Biochemist: Which surface of the target, tail protein X from Vibrio, does this 93-residue minibinder cover?

The target sequence is MVKQVETLPGDTVGRVLFRHFGRDDDSLEEVFWLLNPKLASRGSTYPAGLIVSLPDVPEPKTERVVTPWD

The starting binder is SRRERKLRLIERVANRLFASLVERIAEARGVSPNSPKVHSEVNAVMNEADKEFLKKYADKIVKMSDKELSDLVIEEFGKKMKKYHKEVVKELQ

The two are predicted to dock like this:
Amino acid sequence: MVKQVETLPGDTVGRVLFRHFGRDDDSLEEVFWLLNPKLASRGSTYPAGLIVSLPDVPEPKTERVVTPWD
Amino acid sequence: SRRERKLRLIERVANRLFASLVERIAEARGVSPNSPKVHSEVNAVMNEADKEFLKKYADKIVKMSDKELSDLVIEEFGKKMKKYHKEVVKELQ
Repeated sequence: MVKQVETLPGDTVGRVLFRHFGRDDDSLEEVFWLLNPKLASRGSTYPAGLIVSLPDVPEPKTERVVTPWD
Repeated sequence: SRRERKLRLIERVANRLFASLVERIAEARGVSPNSPKVHSEVNAVMNEADKEFLKKYADKIVKMSDKELSDLVIEEFGKKMKKYHKEVVKELQ
């Protein structure tokens, strides 16, 4: 099932995917581009309010992130 | 290419750092981490960090291991992220 969401200022594909799924890997990005073929011509960052389609994946996987404060 | 793979690694590490700074700035300002204004602020910080990182290290990234590169990105971006977070916290006092 495909879901539509709005971008936030300065979103990239990776930021959108990480925000909604807790991960951003090559296979997830590949499906993203299949669902959003026209976005490839818009550049690497997006304005707020752009509608994008997200893949329906069976299980989000929250990646553990090492941060500068850890 | 090997260089392209290293650039993609930098981007993925930076996107995770982006999320962590958004959380901390949103918390400090008492707003949702989905706030468009917080995302705009953090995007500006991360873009500057990326630009400075590549200016300094672009010729060296192919020779680094993935772990070395990831650790370096966290360290270098982290300097700017911590500075910005401290500035925001200070403004709110």

Structural biologist: It covers a target helix bearing Arg15 and Phe18, the neighboring loops, including an acidic stretch around Asp24, and the C-terminal tail from Val65 to Trp69. Nothing here comes from an experiment: the structures and all changes in binding are computed.

Biochemist: The first candidate is N15D, in binder helix 1, where the asparagine hydrogen-bonds to target Arg15. What happens?

Structural biologist: Predicted affinity increases, making this the best design so far. The aspartate forms a salt bridge with target Arg15 and a hydrogen bond to target Thr12, which probably outweigh the like charge of target Asp24 nearby.

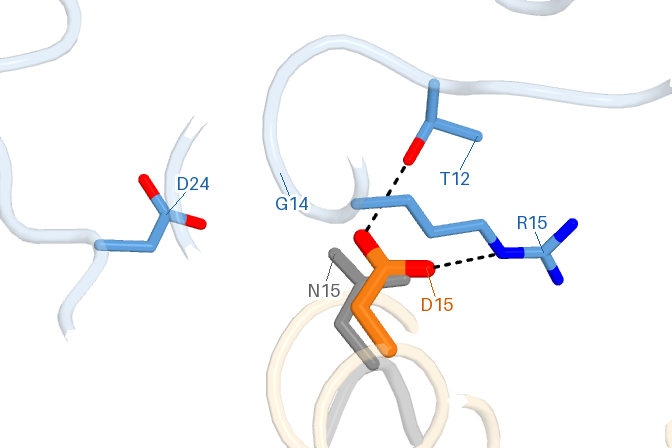
N15D beside target Thr12, Gly14, Arg15 and Asp24, with the old side chain gray, the new one orange and target residues blue. In every panel, a dashed line is a polar contact in that particular model; the text goes by what most predictions agree on, which may be fewer bonds.

Biochemist: In helix 3, binder Lys82 lies against target Pro68 and Trp69 and hydrogen-bonds to the proline's backbone. What about K82H?

Structural biologist: It is expected to hurt, so lysine stays. Histidine makes the same contacts, which leaves the loss unexplained.

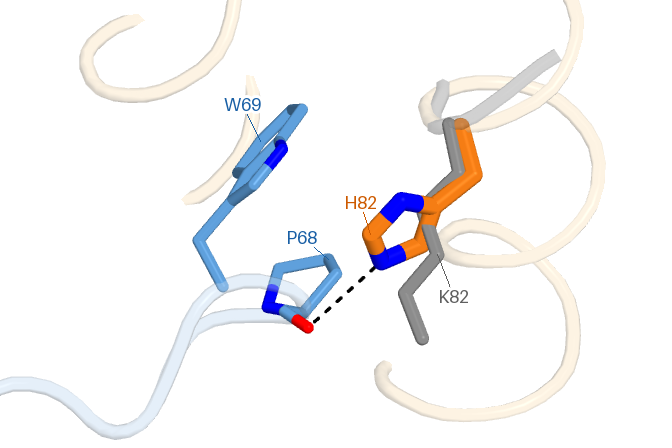
K82H with target Pro68 and Trp69.

Biochemist: And D15F, replacing the aspartate that bonds to target Thr12 and Arg15?

Structural biologist: That candidate is predicted to bind more weakly and is set aside. The ring touches target Gly14, Phe18 and Asp24, but apparently does not fit well enough to repay the lost polar bonds.

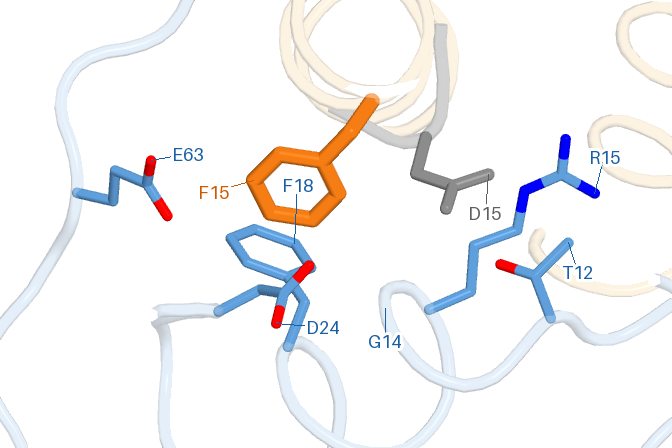
D15F among target Thr12, Gly14, Arg15, Phe18 and Asp24.

Biochemist: D15L replaces that same salt-bridging aspartate, together with E11Q, at a glutamate with no lasting target contact. How does the pair fare?

Structural biologist: The predicted effect is positive, and both are carried forward. Leucine nestles among target Gly14, Arg15, Phe18 and Asp24, keeping the arginine contact that phenylalanine loses, while binder Arg16 and Leu17 gain contact with target Val66. Binder Gln11 has no regular partner, so leucine's fit is the likelier cause, though this candidate does not separate the two.

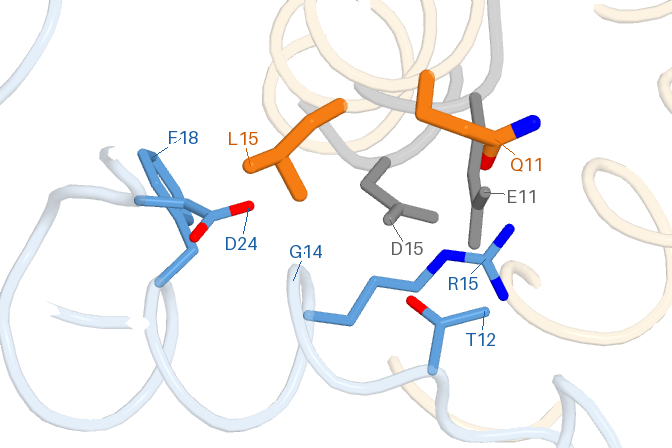
D15L and E11Q with target Gly14, Arg15, Phe18 and Asp24.

Biochemist: Binder Arg12 forms salt bridges with target Asp24, Asp26 and Glu29. What does R12Q do?

Structural biologist: Predicted affinity is about the same, and arginine stays. Glutamine hydrogen-bonds to the backbone of target Asp24, and binder Arg8 picks up a salt bridge to that residue, which may compensate.

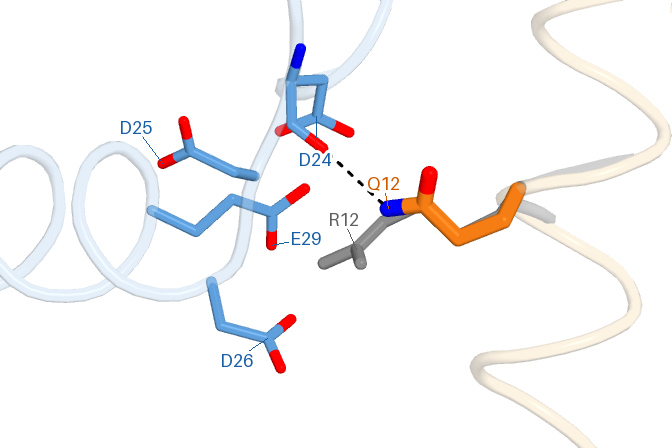
R12Q facing target Asp24, Asp25, Asp26 and Glu29.

Biochemist: What about L15K with I74S? The leucine sits by target Gly14 and Phe18, and the isoleucine, in helix 3, rests against target Val66.

Structural biologist: Predicted affinity decreases sharply, so neither is kept. Lysine bridges to target Asp24 and Glu29 but leaves target Gly14, Arg15 and Phe18, and binder Arg12 loses its bridges to those same acids. Serine gives up the valine contact. Lost nonpolar packing at either site could be responsible.

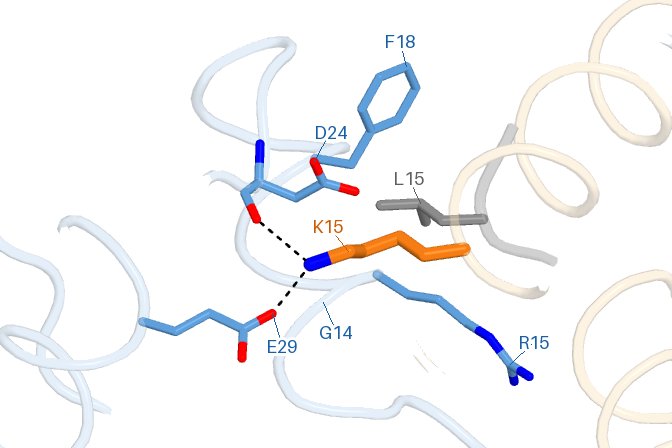
L15K with target Gly14, Arg15, Phe18, Asp24 and Glu29.

Biochemist: Binder Arg16 pairs with target Glu63 and lies along target Val65 and Val66, while binder Leu21 touches target Trp69. How do R16A and L21F do together?

Structural biologist: They are predicted to diminish binding and are dropped. Alanine retains a backbone hydrogen bond to target Val66 but loses Glu63 and Val65. Phenylalanine reaches target Pro68 as well as Trp69, yet binder Met81 loses that proline, so either substitution may carry a cost.

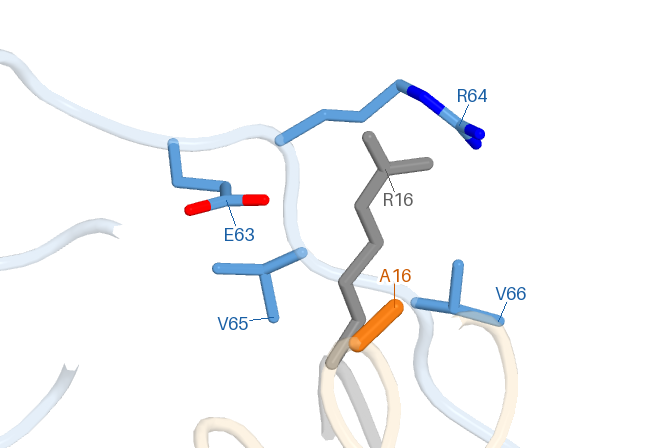
R16A beside target Glu63, Arg64, Val65 and Val66.

Biochemist: And S20A? The serine hydrogen-bonds to the backbone of target Val66 and touches target Thr67.

Structural biologist: The predicted effect is neutral, so the best design so far stands. Alanine still meets the threonine, suggesting that the hydrogen bond adds little overall.

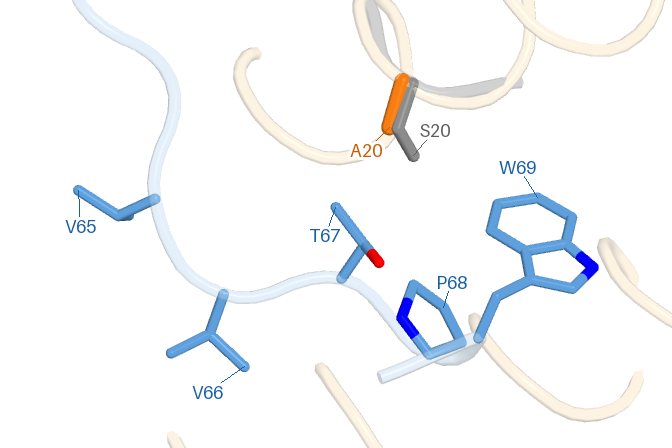
S20A along the target tail from Val65 to Trp69.

Biochemist: S40F changes a helix 2 serine touching target Pro9, and I74M changes the isoleucine against target Val66. What is the result?

Structural biologist: This candidate is predicted to bind far more weakly and is discarded. Phenylalanine still meets the proline, but methionine only grazes the valine, and binder Arg16, Leu17 and Ser20 lose contacts with it too. A loosened target tail is a plausible cause, though neither substitution is isolated.

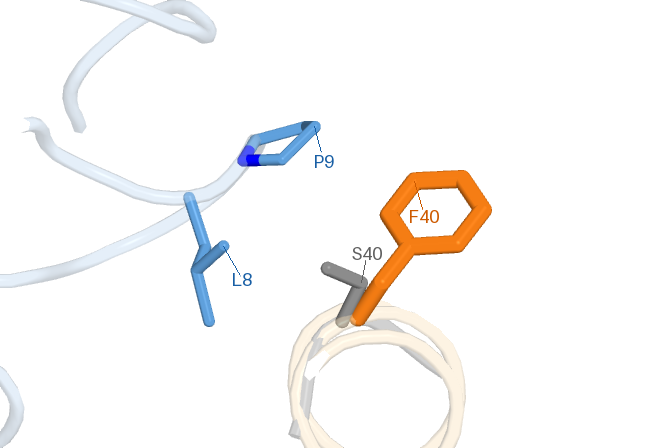
S40F next to target Leu8 and Pro9.

Biochemist: What of L15A alone, at the leucine among target Gly14, Arg15, Phe18 and Asp24?

Structural biologist: The predicted effect is strongly negative, so leucine remains. Alanine scarcely reaches target Gly14 and Phe18. With no contacts changing elsewhere, filling this spot appears to matter a great deal.

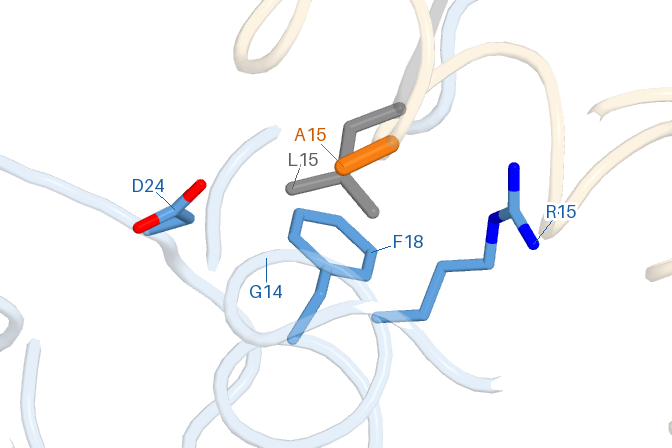
L15A among target Gly14, Arg15, Phe18 and Asp24.

Biochemist: L17M and L21Y replace the leucines touching target Val66 and Trp69, respectively. How do they fare?

Structural biologist: They are expected to hurt, and both leucines stay. Neither new side chain holds a stable target contact, and binder Arg16, Ser20 and Ile74 lose contacts with target Val66. The tail probably sits less snugly against this pair.

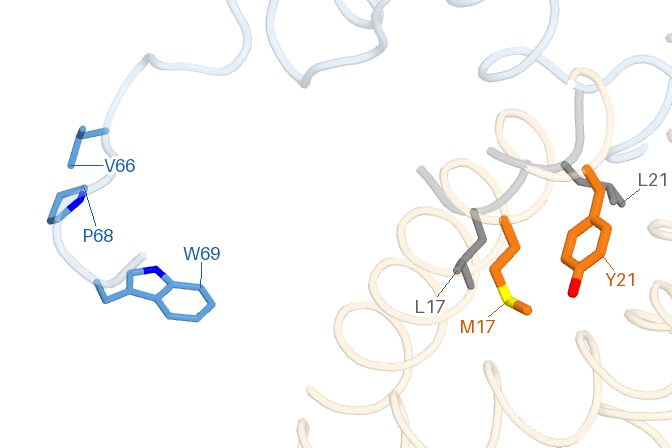
L17M and L21Y with target Val66, Pro68 and Trp69.

Biochemist: What about R12V with R16Q? The first arginine bridges to the target's acidic stretch, the second to target Glu63.

Structural biologist: Predicted binding hardly changes, and the pair is not adopted. Valine has no persistent target contact, while glutamine still lies against target Val65 and Val66. The salt bridges of both arginines therefore seem dispensable.

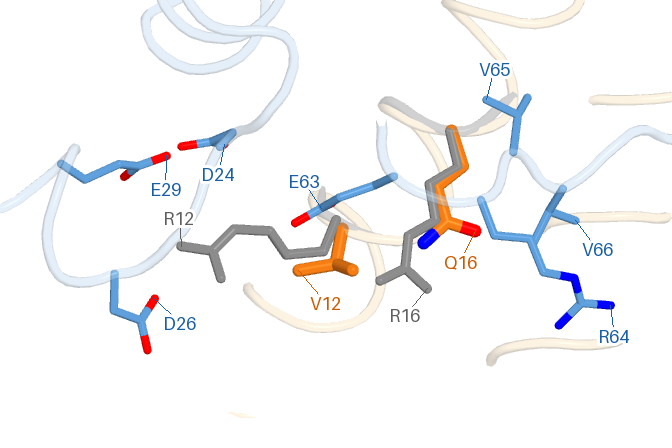
R12V and R16Q with target Asp24, Asp26, Glu29, Glu63, Val65 and Val66.

Biochemist: L15N returns asparagine to the leucine's spot by target Phe18, and S70A changes a helix 3 serine with no regular target partner. What follows?

Structural biologist: Predicted affinity decreases, so neither is retained. Asparagine touches target Gly14 and hydrogen-bonds to target Asp24, but lacks leucine's contacts with target Arg15 and Phe18. That is the likelier cause, since binder Ala70 also has no steady partner.

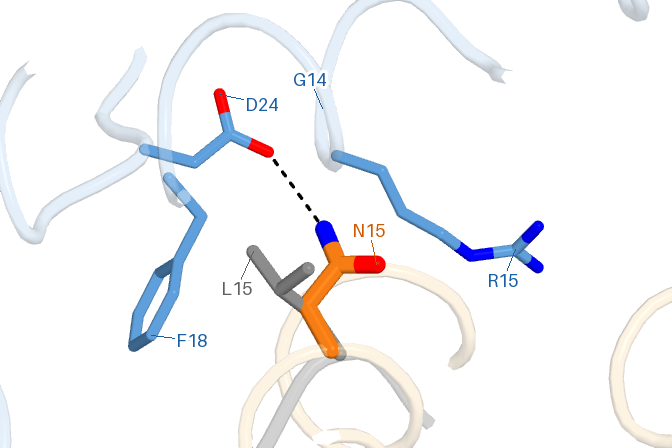
L15N beside target Gly14, Arg15, Phe18 and Asp24.

Biochemist: Consider R16I with M46R. The arginine contacts target Glu63, Val65 and Val66, and the methionine, in helix 2, just brushes target Arg15.

Structural biologist: The pair is predicted to diminish binding greatly and is dropped. No reliable arrangement of the complex emerges, so the new contacts are unknown. A positive charge near target Arg15, or a beta-branched residue in helix 1, could be unfavorable, but both are conjecture.

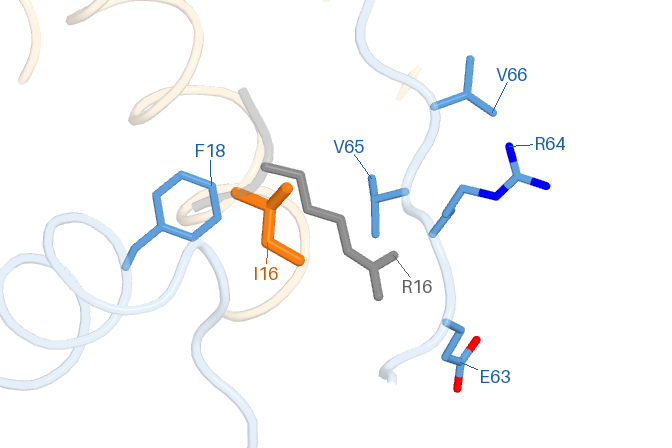
R16I with target Glu63, Arg64, Val65 and Val66.

Biochemist: Binder Leu17 touches target Val66, and the binder's own Phe18 leans on target Arg15. What do L17R and F18M do?

Structural biologist: Their predicted effect is negative, and they are left behind. Methionine keeps the contact with target Arg15, while arginine meets target Thr67 and hydrogen-bonds to the backbone of target Pro68. Contacts lost at target Glu63, Val65 and Val66 may outweigh those gains, or the aromatic ring may be missed.

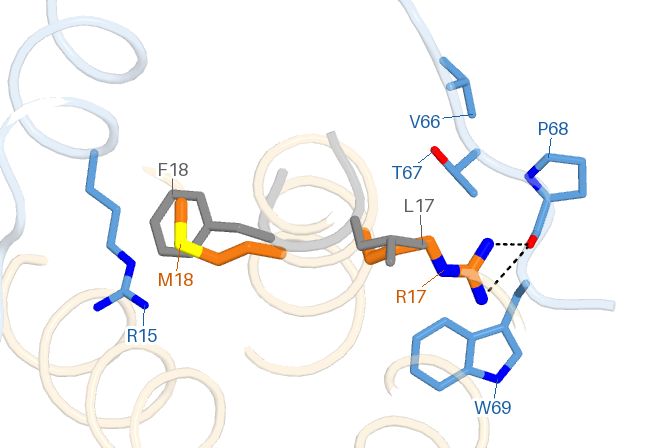
L17R and F18M with target Arg15, Val66, Thr67, Pro68 and Trp69.

Biochemist: And L15D with F18H, where both old side chains touch target Arg15?

Structural biologist: This candidate is predicted to bind more weakly than the best design so far, which stands. Aspartate regains its salt bridge to that arginine, and histidine touches it too. But aspartate misses target Phe18 and sits near the negative charge of target Asp24. That fits a preference for leucine, although histidine may contribute.

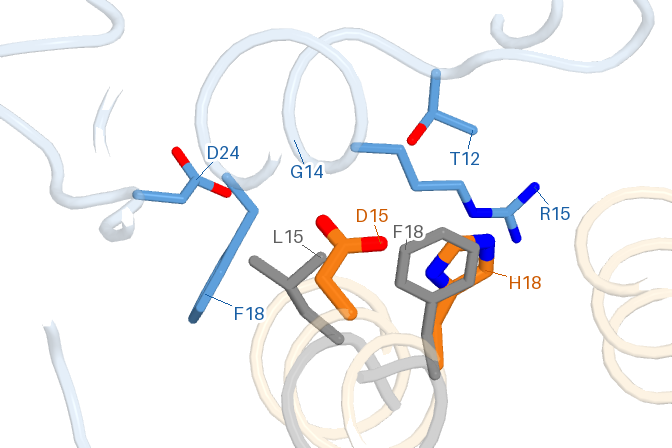
L15D and F18H among target Thr12, Gly14, Arg15, Phe18 and Asp24.

Biochemist: What about L17W with S20A? The leucine touches target Val66, and the serine hydrogen-bonds to that valine's backbone.

Structural biologist: This candidate is predicted to bind more tightly and becomes the best design so far. Tryptophan lies against target Pro68 and Trp69, and alanine also meets Trp69, while binder Arg16 lets go of target Glu63. A broad indole suits proline and aromatic rings. Since S20A alone is neutral, tryptophan probably drives the gain, though alanine may help accommodate it.

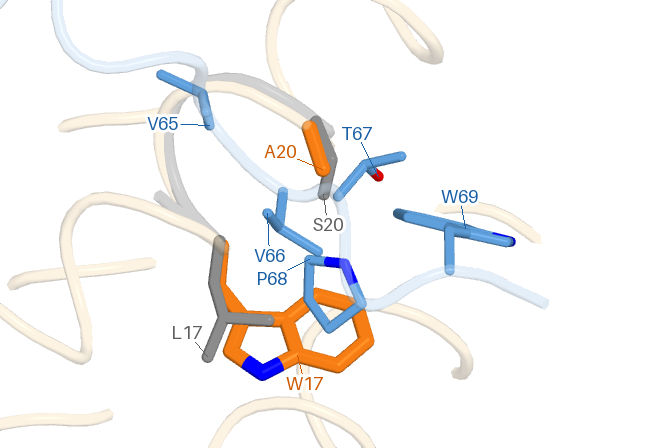
L17W and S20A along the target tail from Val65 to Trp69.

Biochemist: Binder Pro36, in helix 2, now touches target Leu8. What does P36K do?

Structural biologist: Predicted affinity is essentially unchanged, so proline stays. Lysine touches the same leucine, suggesting some tolerance here.

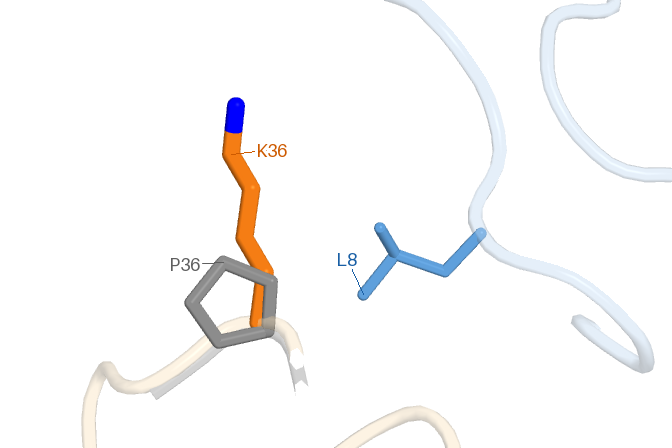
P36K beside target Leu8.

Biochemist: And S40L with M81V? The serine contacts target Pro9, and the methionine, in helix 3, contacts target Trp69.

Structural biologist: Together they are expected to hurt, and neither is kept. Both new residues retain those partners, but binder His39 loses target Leu8 and binder Met46 loses target Arg15. Extra bulk at position 40 may shift helix 2, or the shorter valine may cover the tryptophan less well.

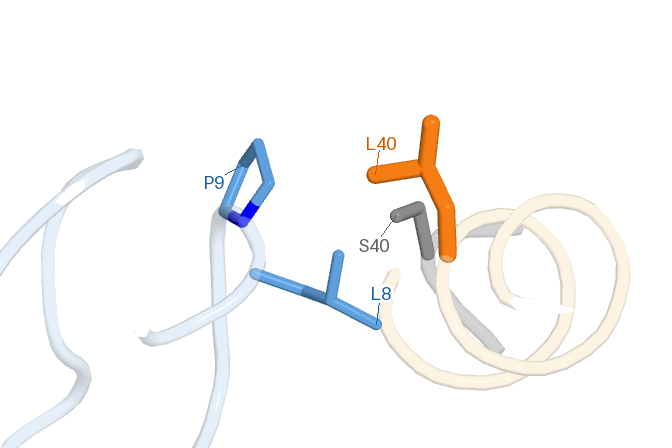
S40L next to target Leu8 and Pro9.

Biochemist: Which design is best overall?

Structural biologist: The one carrying E11Q, N15L, L17W and S20A. It is predicted to bind far more tightly than the starting binder, with a confidently modelled interface.

Its sequence is SRRERKLRLIQRVALRWFAALVERIAEARGVSPNSPKVHSEVNAVMNEADKEFLKKYADKIVKMSDKELSDLVIEEFGKKMKKYHKEVVKELQ

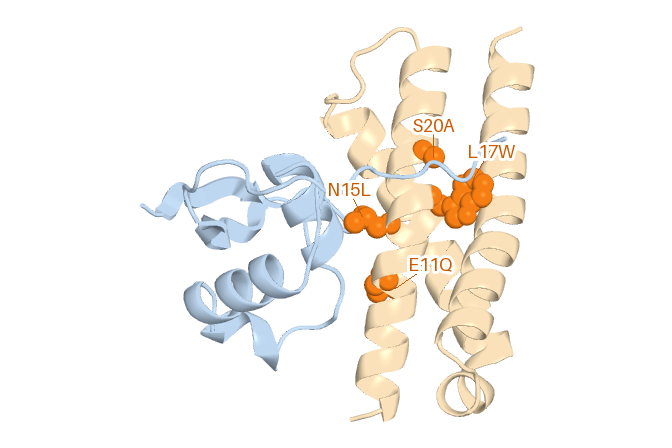
The whole final complex, with the target pale blue, the binder pale orange and side chains that differ from the start as orange spheres.

Biochemist: So what does this target want from a binder?

Structural biologist: The predictions favor well-fitted nonpolar side chains at two sites. At binder position 15, leucine does best against target Arg15, Phe18 and Asp24. Alanine seems too small, phenylalanine poorly shaped, and candidates with polar or charged residues there fall short of leucine. At the target's tail, the predictions favor binder Trp17 with Ala20, joining binder Leu21, Arg24, Met81, Lys82 and His85 around target Trp69.

They also favor keeping binder Phe18, Ser40, Met46 and Ile74, though that evidence comes from paired substitutions. Binder His39, Asn43 and Asn47 supply hydrogen bonds in the final model, but no candidate varies them. The salt bridges from binder positions 12 and 16 look replaceable. What the predictions disfavor is histidine at binder position 82, trading nonpolar contact for new charge pairs, and loosening the hold on target Val66 without gaining close packing farther along the tail.